# A nanobody against an F420-dependent oxidoreductase

A surface of loops and helix ends poses a mixed chemical problem. Exposed peptide groups need hydrogen-bond partners in place of the water they lose, while nonpolar side chains lie close beside charged ones. Such a site occurs on the target here, a TIGR03618 family F420-dependent PPOX class oxidoreductase from Actinomycetes, and the binder is a nanobody (VHH). All the structures are computed, so every effect on binding is a prediction rather than a measurement.

Target sequence: MSVEFTAAVASILDAPEFATLATLQPDGQPQLSVVWLARDGDDLLMSTVKGRQKHRNLGRDPRATVLVYPKANPYSYVEVRGTVTMTEEGGRELIDRLNLQYTGGDRYTMDDGSDNVRVVIRLTPSKVIAL

Starting nanobody: QVQLVESGGALVQPGGSLRLSCAASGFTTPIYAVRWYRQAPGKEREWVAGMGVFNGITSYEDSVKGRFTISRDDARNTVYLQMNSLKPEDTAVYYCNVWDGRNYWGQGTQVTVSS

Modelled complex:
Amino acid sequence: MSVEFTAAVASILDAPEFATLATLQPDGQPQLSVVWLARDGDDLLMSTVKGRQKHRNLGRDPRATVLVYPKANPYSYVEVRGTVTMTEEGGRELIDRLNLQYTGGDRYTMDDGSDNVRVVIRLTPSKVIAL
Amino acid sequence: QVQLVESGGALVQPGGSLRLSCAASGFTTPIYAVRWYRQAPGKEREWVAGMGVFNGITSYEDSVKGRFTISRDDARNTVYLQMNSLKPEDTAVYYCNVWDGRNYWGQGTQVTVSS
Repeated sequence: MSVEFTAAVASILDAPEFATLATLQPDGQPQLSVVWLARDGDDLLMSTVKGRQKHRNLGRDPRATVLVYPKANPYSYVEVRGTVTMTEEGGRELIDRLNLQYTGGDRYTMDDGSDNVRVVIRLTPSKVIAL
Repeated sequence: QVQLVESGGALVQPGGSLRLSCAASGFTTPIYAVRWYRQAPGKEREWVAGMGVFNGITSYEDSVKGRFTISRDDARNTVYLQMNSLKPEDTAVYYCNVWDGRNYWGQGTQVTVSS
């Protein structure tokens, strides 16, 4: 059921470009946020904190869309539509991996001292649109 | 296939400066991040500085902030660590690290800060 990424699409998804995640508000209006993105085979991984708006939205309606593009050539964008599952298991590991990919840092420290609970968002693609 | 070669390590006096270089070759996939680690005698290897390759965001361990600068020369495929205001506690073997989904390590270069 999952969609495989072509080499060209995978190249864009694997580069740690900033991605936009769209989730659905209760009234159907899209909510957008900037996220860090990692690929796990044919799935996309993103991190959120339990209780944030995107986390609440995805718990109610698992449909999501991700847009990502190289900063140097934004017309080479990739849109991935799919459905999300979420788990707290592995949340710390994922945010540390994303921090490494995006900043080169050893450990994500911006949650230090907070009650934040990191949640893994796993998007299973149903459609990939790319130029 | 992949090779990382560090250079520039030396003996310097406290307050001195050094520039470490790491020449990277043999990568066939995009590099996501570059990092420097160091290991002092009897201690664990510790992260020092990192850079996200695509976005240029840098990060530093607290004890080196303001003194060390990581940079990259795309044309030469080389990563640098500029180390200023060196202290005896900076004495260590410095390792270059590259991340493309897997870790790659160099062999290290010795930095000694001593009178």

Numbering is sequential along each chain. The nanobody initially meets two target segments, Asp14 to Pro16 and Leu100 to Asp106. Each mutant is compared with the parent sequence, meaning the best design up to that point.

1. S59G, in CDR2, is predicted to impair binding severely. The serine donates or accepts hydrogen bonds at the backbone of target Thr103 and Gly105. Glycine has no hydroxyl and makes the chain more flexible, either of which may explain why the mutant finds no reliable binding pose.

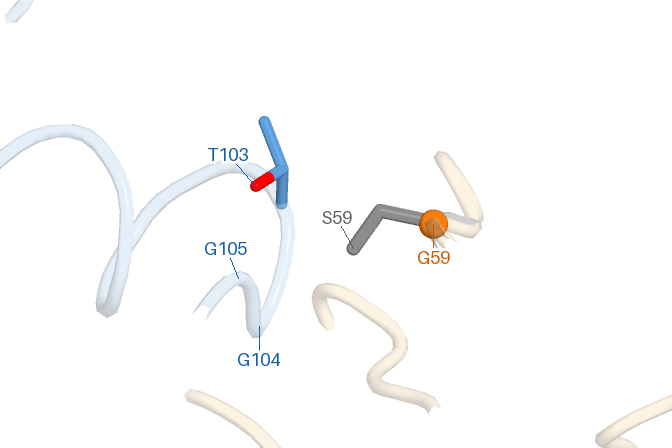
S59G overlaid on the parent pose, with the old side chain in gray, the new residue in orange, and target Thr103, Gly104 and Gly105 in blue. Here and below, any dashes link polar atoms that lie close in one sampled model; the description keeps to bonds found in a majority of the models.

2. R35G, in CDR1, is predicted to diminish binding. Arg35 forms a salt bridge with target Asp106 and rests against Leu100 and Gly104. The mutant's placement is uncertain, but glycine supplies neither the charge nor the long side chain, and both probably contribute.

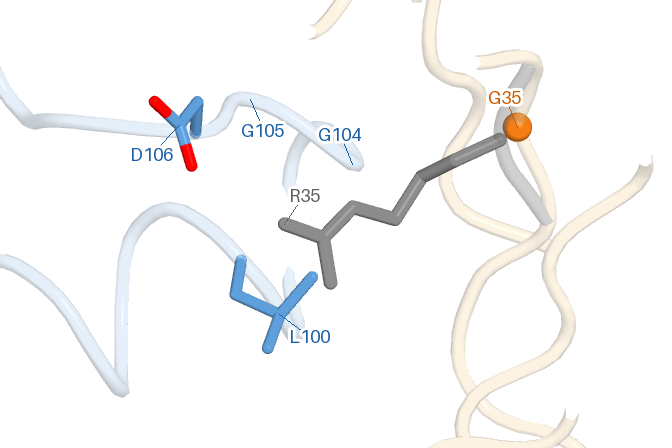
R35G on the parent pose, with target Leu100, Gly104, Gly105 and Asp106.

3. Y32D+G52T is predicted to diminish binding sharply. In the parent, Tyr32 of CDR1 hydrogen-bonds to the backbone of target Asp14 and lies against Pro16, while Gly52 of CDR2 grazes target Gln101 to Gly104. No dependable pose emerges for the mutant. The new aspartate may repel Asp14, and threonine may crowd the interface, but their effects cannot be separated.

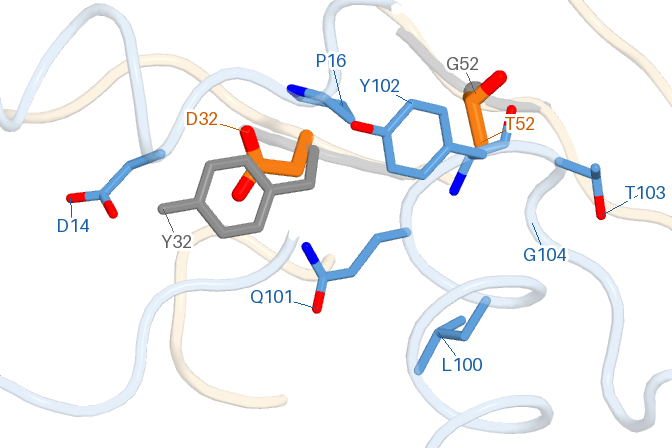
Y32D+G52T on the parent pose, with target Asp14, Pro16 and Leu100 to Gly104.

4. In CDR3, W99H is predicted to impair binding greatly. Tryptophan lays its broad ring against Leu100 in a target helix, whereas the histidine mutant has no well-defined interface. The smaller, more polar imidazole is probably a poorer cover for leucine.

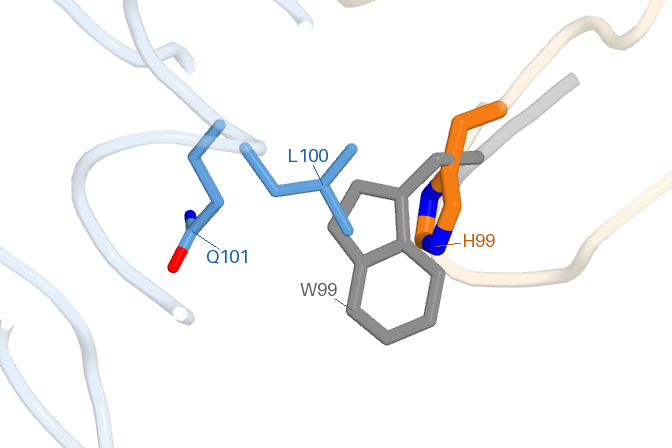
W99H beside target Leu100 and Gln101.

5. M51S, in CDR2, is predicted to diminish binding. Met51 only brushes target Thr103 and Gly104, and the serine's contacts are uncertain, so the contacts do not explain the loss. Methionine may help support the nanobody's own loop.

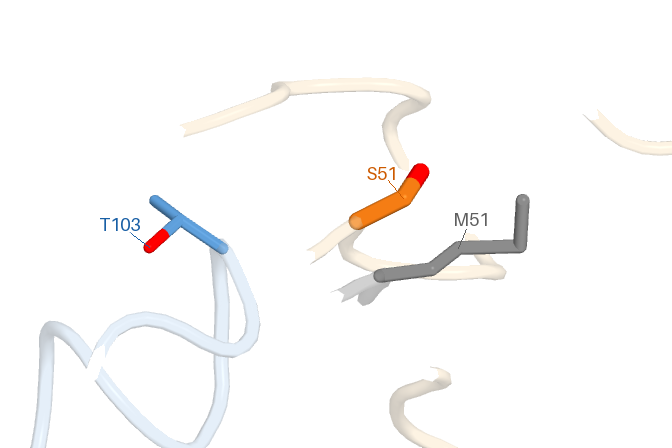
M51S beside target Thr103.

6. S59L is predicted to impair binding markedly. Leucine cannot reproduce the serine's hydrogen bonds to the backbone of target Thr103 and Gly105, and no convincing complex results. Since both glycine and leucine fare badly, the position appears to suit a small polar side chain.

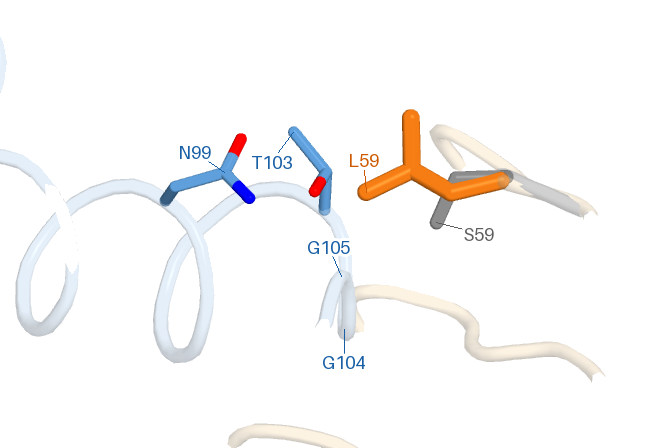
S59L on the parent pose, with target Asn99 and Thr103 to Gly105.

7. G52A is predicted to diminish binding steeply. Gly52 makes only glancing contact with target Gln101 to Gly104, yet an added methyl group leaves the pose unresolved. Glycine may permit a close approach, or a backbone conformation, that a side chain obstructs.

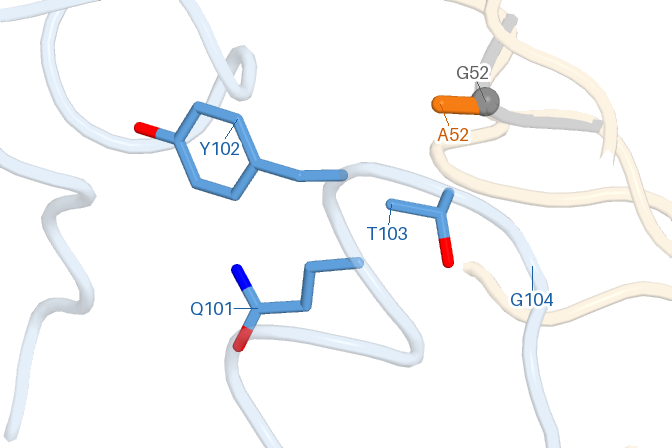
G52A on the parent pose, with target Gln101 to Gly104.

8. The CDR2 mutation F54K is predicted to impair binding severely. The phenyl ring covers target Ala15 and Pro16, a nonpolar patch well suited to an aromatic face. A flexible, charged lysine presumably matches it poorly, and the mutant cannot be placed with confidence.

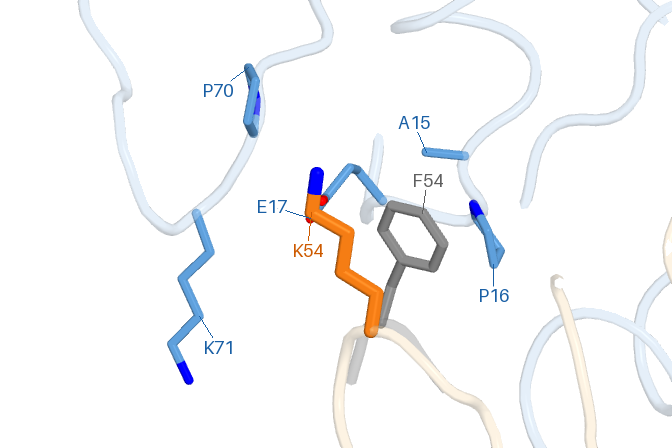
F54K on the parent pose, with target Ala15 to Glu17, Pro70 and Lys71.

9. I57F, also in CDR2, is predicted to diminish binding greatly. Ile57 sits against target Thr103, while the mutant yields no trustworthy contacts. Both side chains are hydrophobic, so the size or shape of the ring is the likely difficulty.

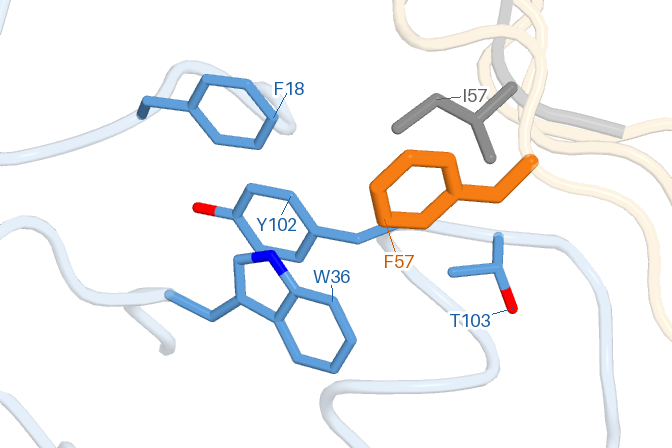
I57F among target Phe18, Trp36, Tyr102 and Thr103.

10. W99Y is predicted to improve binding. Tyrosine keeps the contact with target Leu100 and adds one with Gln101, suggesting that a largely nonpolar ring with a polar tip suits this pair. Elsewhere, nanobody Tyr32 reaches target Gln101, and nanobody Phe54 gains contact with target Glu17 and a hydrogen bond from its own backbone to target Lys71. Although nanobody Ser59 loses its hydrogen bonds to the target backbone, this mutant becomes the parent sequence.

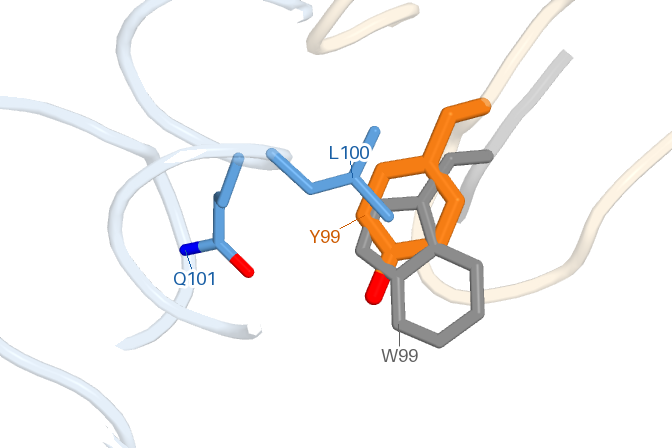
W99Y beside target Leu100 and Gln101.

11. Y32K+G101N is predicted to boost binding. In the parent, Tyr32 touches target Ala15, Pro16 and Gln101. Lysine keeps the Pro16 and Gln101 contacts and hydrogen-bonds to the backbone of Asp14. In CDR3, Gly101 has no steady partner, and the new asparagine only skims target Gln101. Nanobody Ala33 and Tyr37 now meet target Leu100 and Asp106 respectively, and Ser59 regains its bond to target Thr103. In exchange, nanobody Gly52 loses a backbone hydrogen bond to Thr103, and Phe54 releases target Glu17 and Lys71. Neither mutation can be credited alone, and both are carried forward.

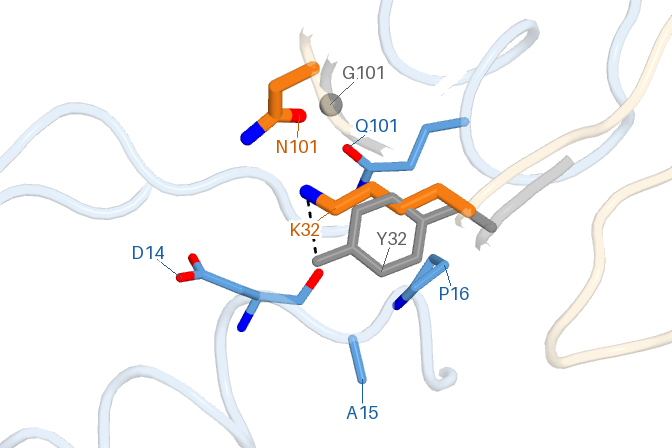
Y32K+G101N with target Asp14 to Pro16 and Gln101.

12. F54E is predicted to impair binding heavily. The ring over target Ala15 and Pro16 gives way to a carboxylate, and the model no longer settles on a pose. With either charge faring badly here, loss of the nonpolar face is the simplest interpretation.

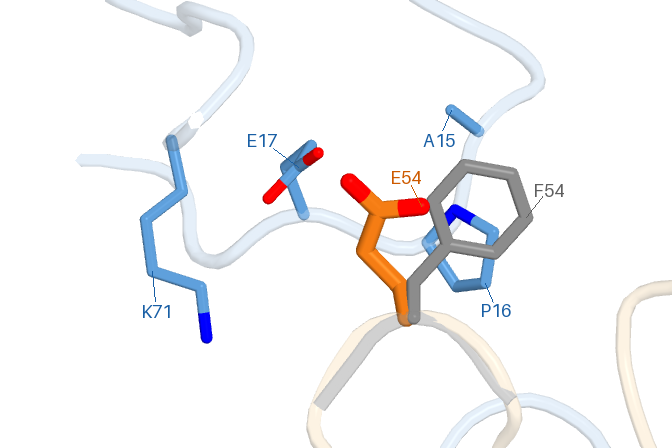
F54E on the parent pose, with target Ala15 to Glu17 and Lys71.

13. G52D is predicted to diminish binding drastically. Aspartate brings bulk and charge to where glycine lightly meets target Gln101 to Gly104, and the mutant's position is left in doubt. Together with the alanine mutant, this suggests little tolerance for a side chain.

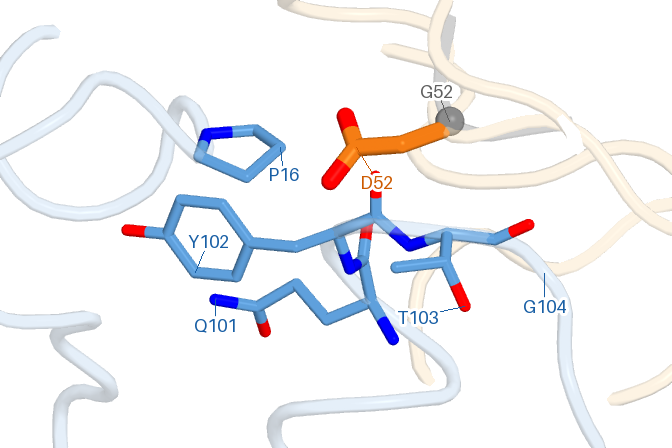
G52D on the parent pose, with target Pro16 and Gln101 to Gly104.

14. In CDR2, N55V is predicted to improve binding. Asparagine hydrogen-bonds to the backbone of target Tyr102, whereas valine nestles against Glu17, Phe18 and Tyr102. Burying nonpolar surface beside these aromatic residues plausibly outweighs the lost bond. Nanobody Phe54 also recovers its contacts with target Glu17 and Lys71, while Ala33 parts from target Leu100. The mutation joins the parent sequence.

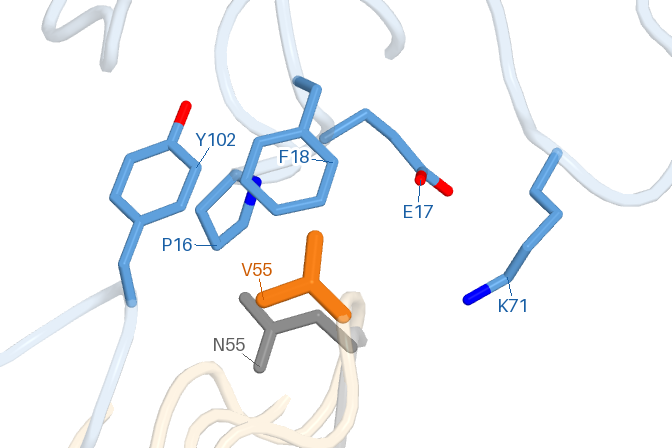
N55V among target Pro16, Glu17, Phe18, Lys71 and Tyr102.

15. Y99E is predicted to impair binding severely. Tyr99 covers target Leu100 in the parent, and the glutamate mutant has no credible docking arrangement. A carboxylate is costly to strip of water beside leucine, which fits the inference from histidine that this position needs a substantial nonpolar surface.

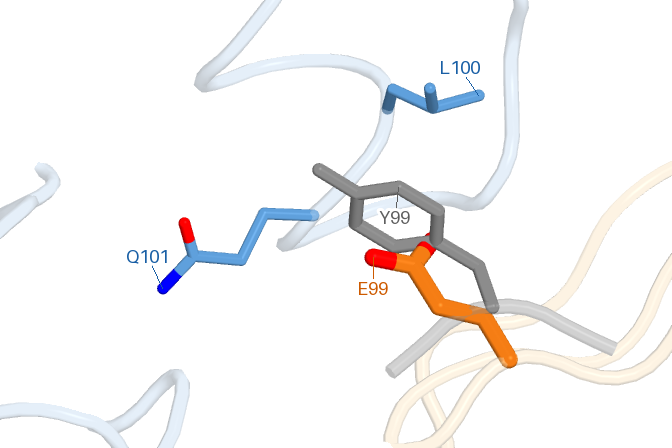
Y99E beside target Leu100 and Gln101.

The best design overall is mutant 14, which carries Y32K+N55V+W99Y+G101N. Together these mutations are predicted to boost binding greatly over the starting nanobody, and the interface is modeled with confidence.

Final nanobody: QVQLVESGGALVQPGGSLRLSCAASGFTTPIKAVRWYRQAPGKEREWVAGMGVFVGITSYEDSVKGRFTISRDDARNTVYLQMNSLKPEDTAVYYCNVYDNRNYWGQGTQVTVSS

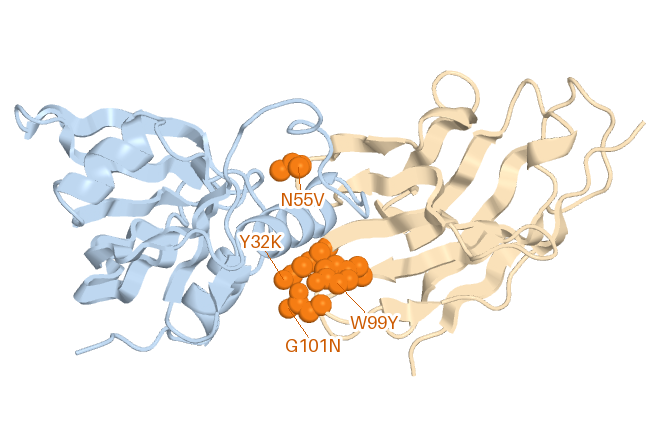
The whole final complex, with the target in pale blue, the nanobody in pale orange and the side chains that differ from the start as orange spheres.

Against this target, the predictions favor a binder that pairs with the exposed backbone of Thr103 to Gly105 and covers the nonpolar patches nearby. Nanobody Ser59, Trp47 and the backbone of Met51 supply those hydrogen bonds, while Arg35 and Tyr37 engage target Asp106. Of these, Trp47 and Tyr37 remain untested by mutation. The favored choices are a small hydroxyl side chain at 59, arginine at 35, methionine at 51 and glycine at 52.

For nonpolar cover, the predictions favor phenylalanine at 54 over target Ala15 and Pro16, tyrosine at 99 over target Leu100, and branched aliphatic residues at 55 and 57 around target Phe18, Tyr102 and Thr103. Lysine at 32, bonded to the backbone of target Asp14, is supported only in combination with asparagine at nanobody position 101. The predictions argue against a side chain at 52, a charge at 54, a bulky ring at 57, histidine or glutamate at 99, and removal of the polar groups at 35 and 59.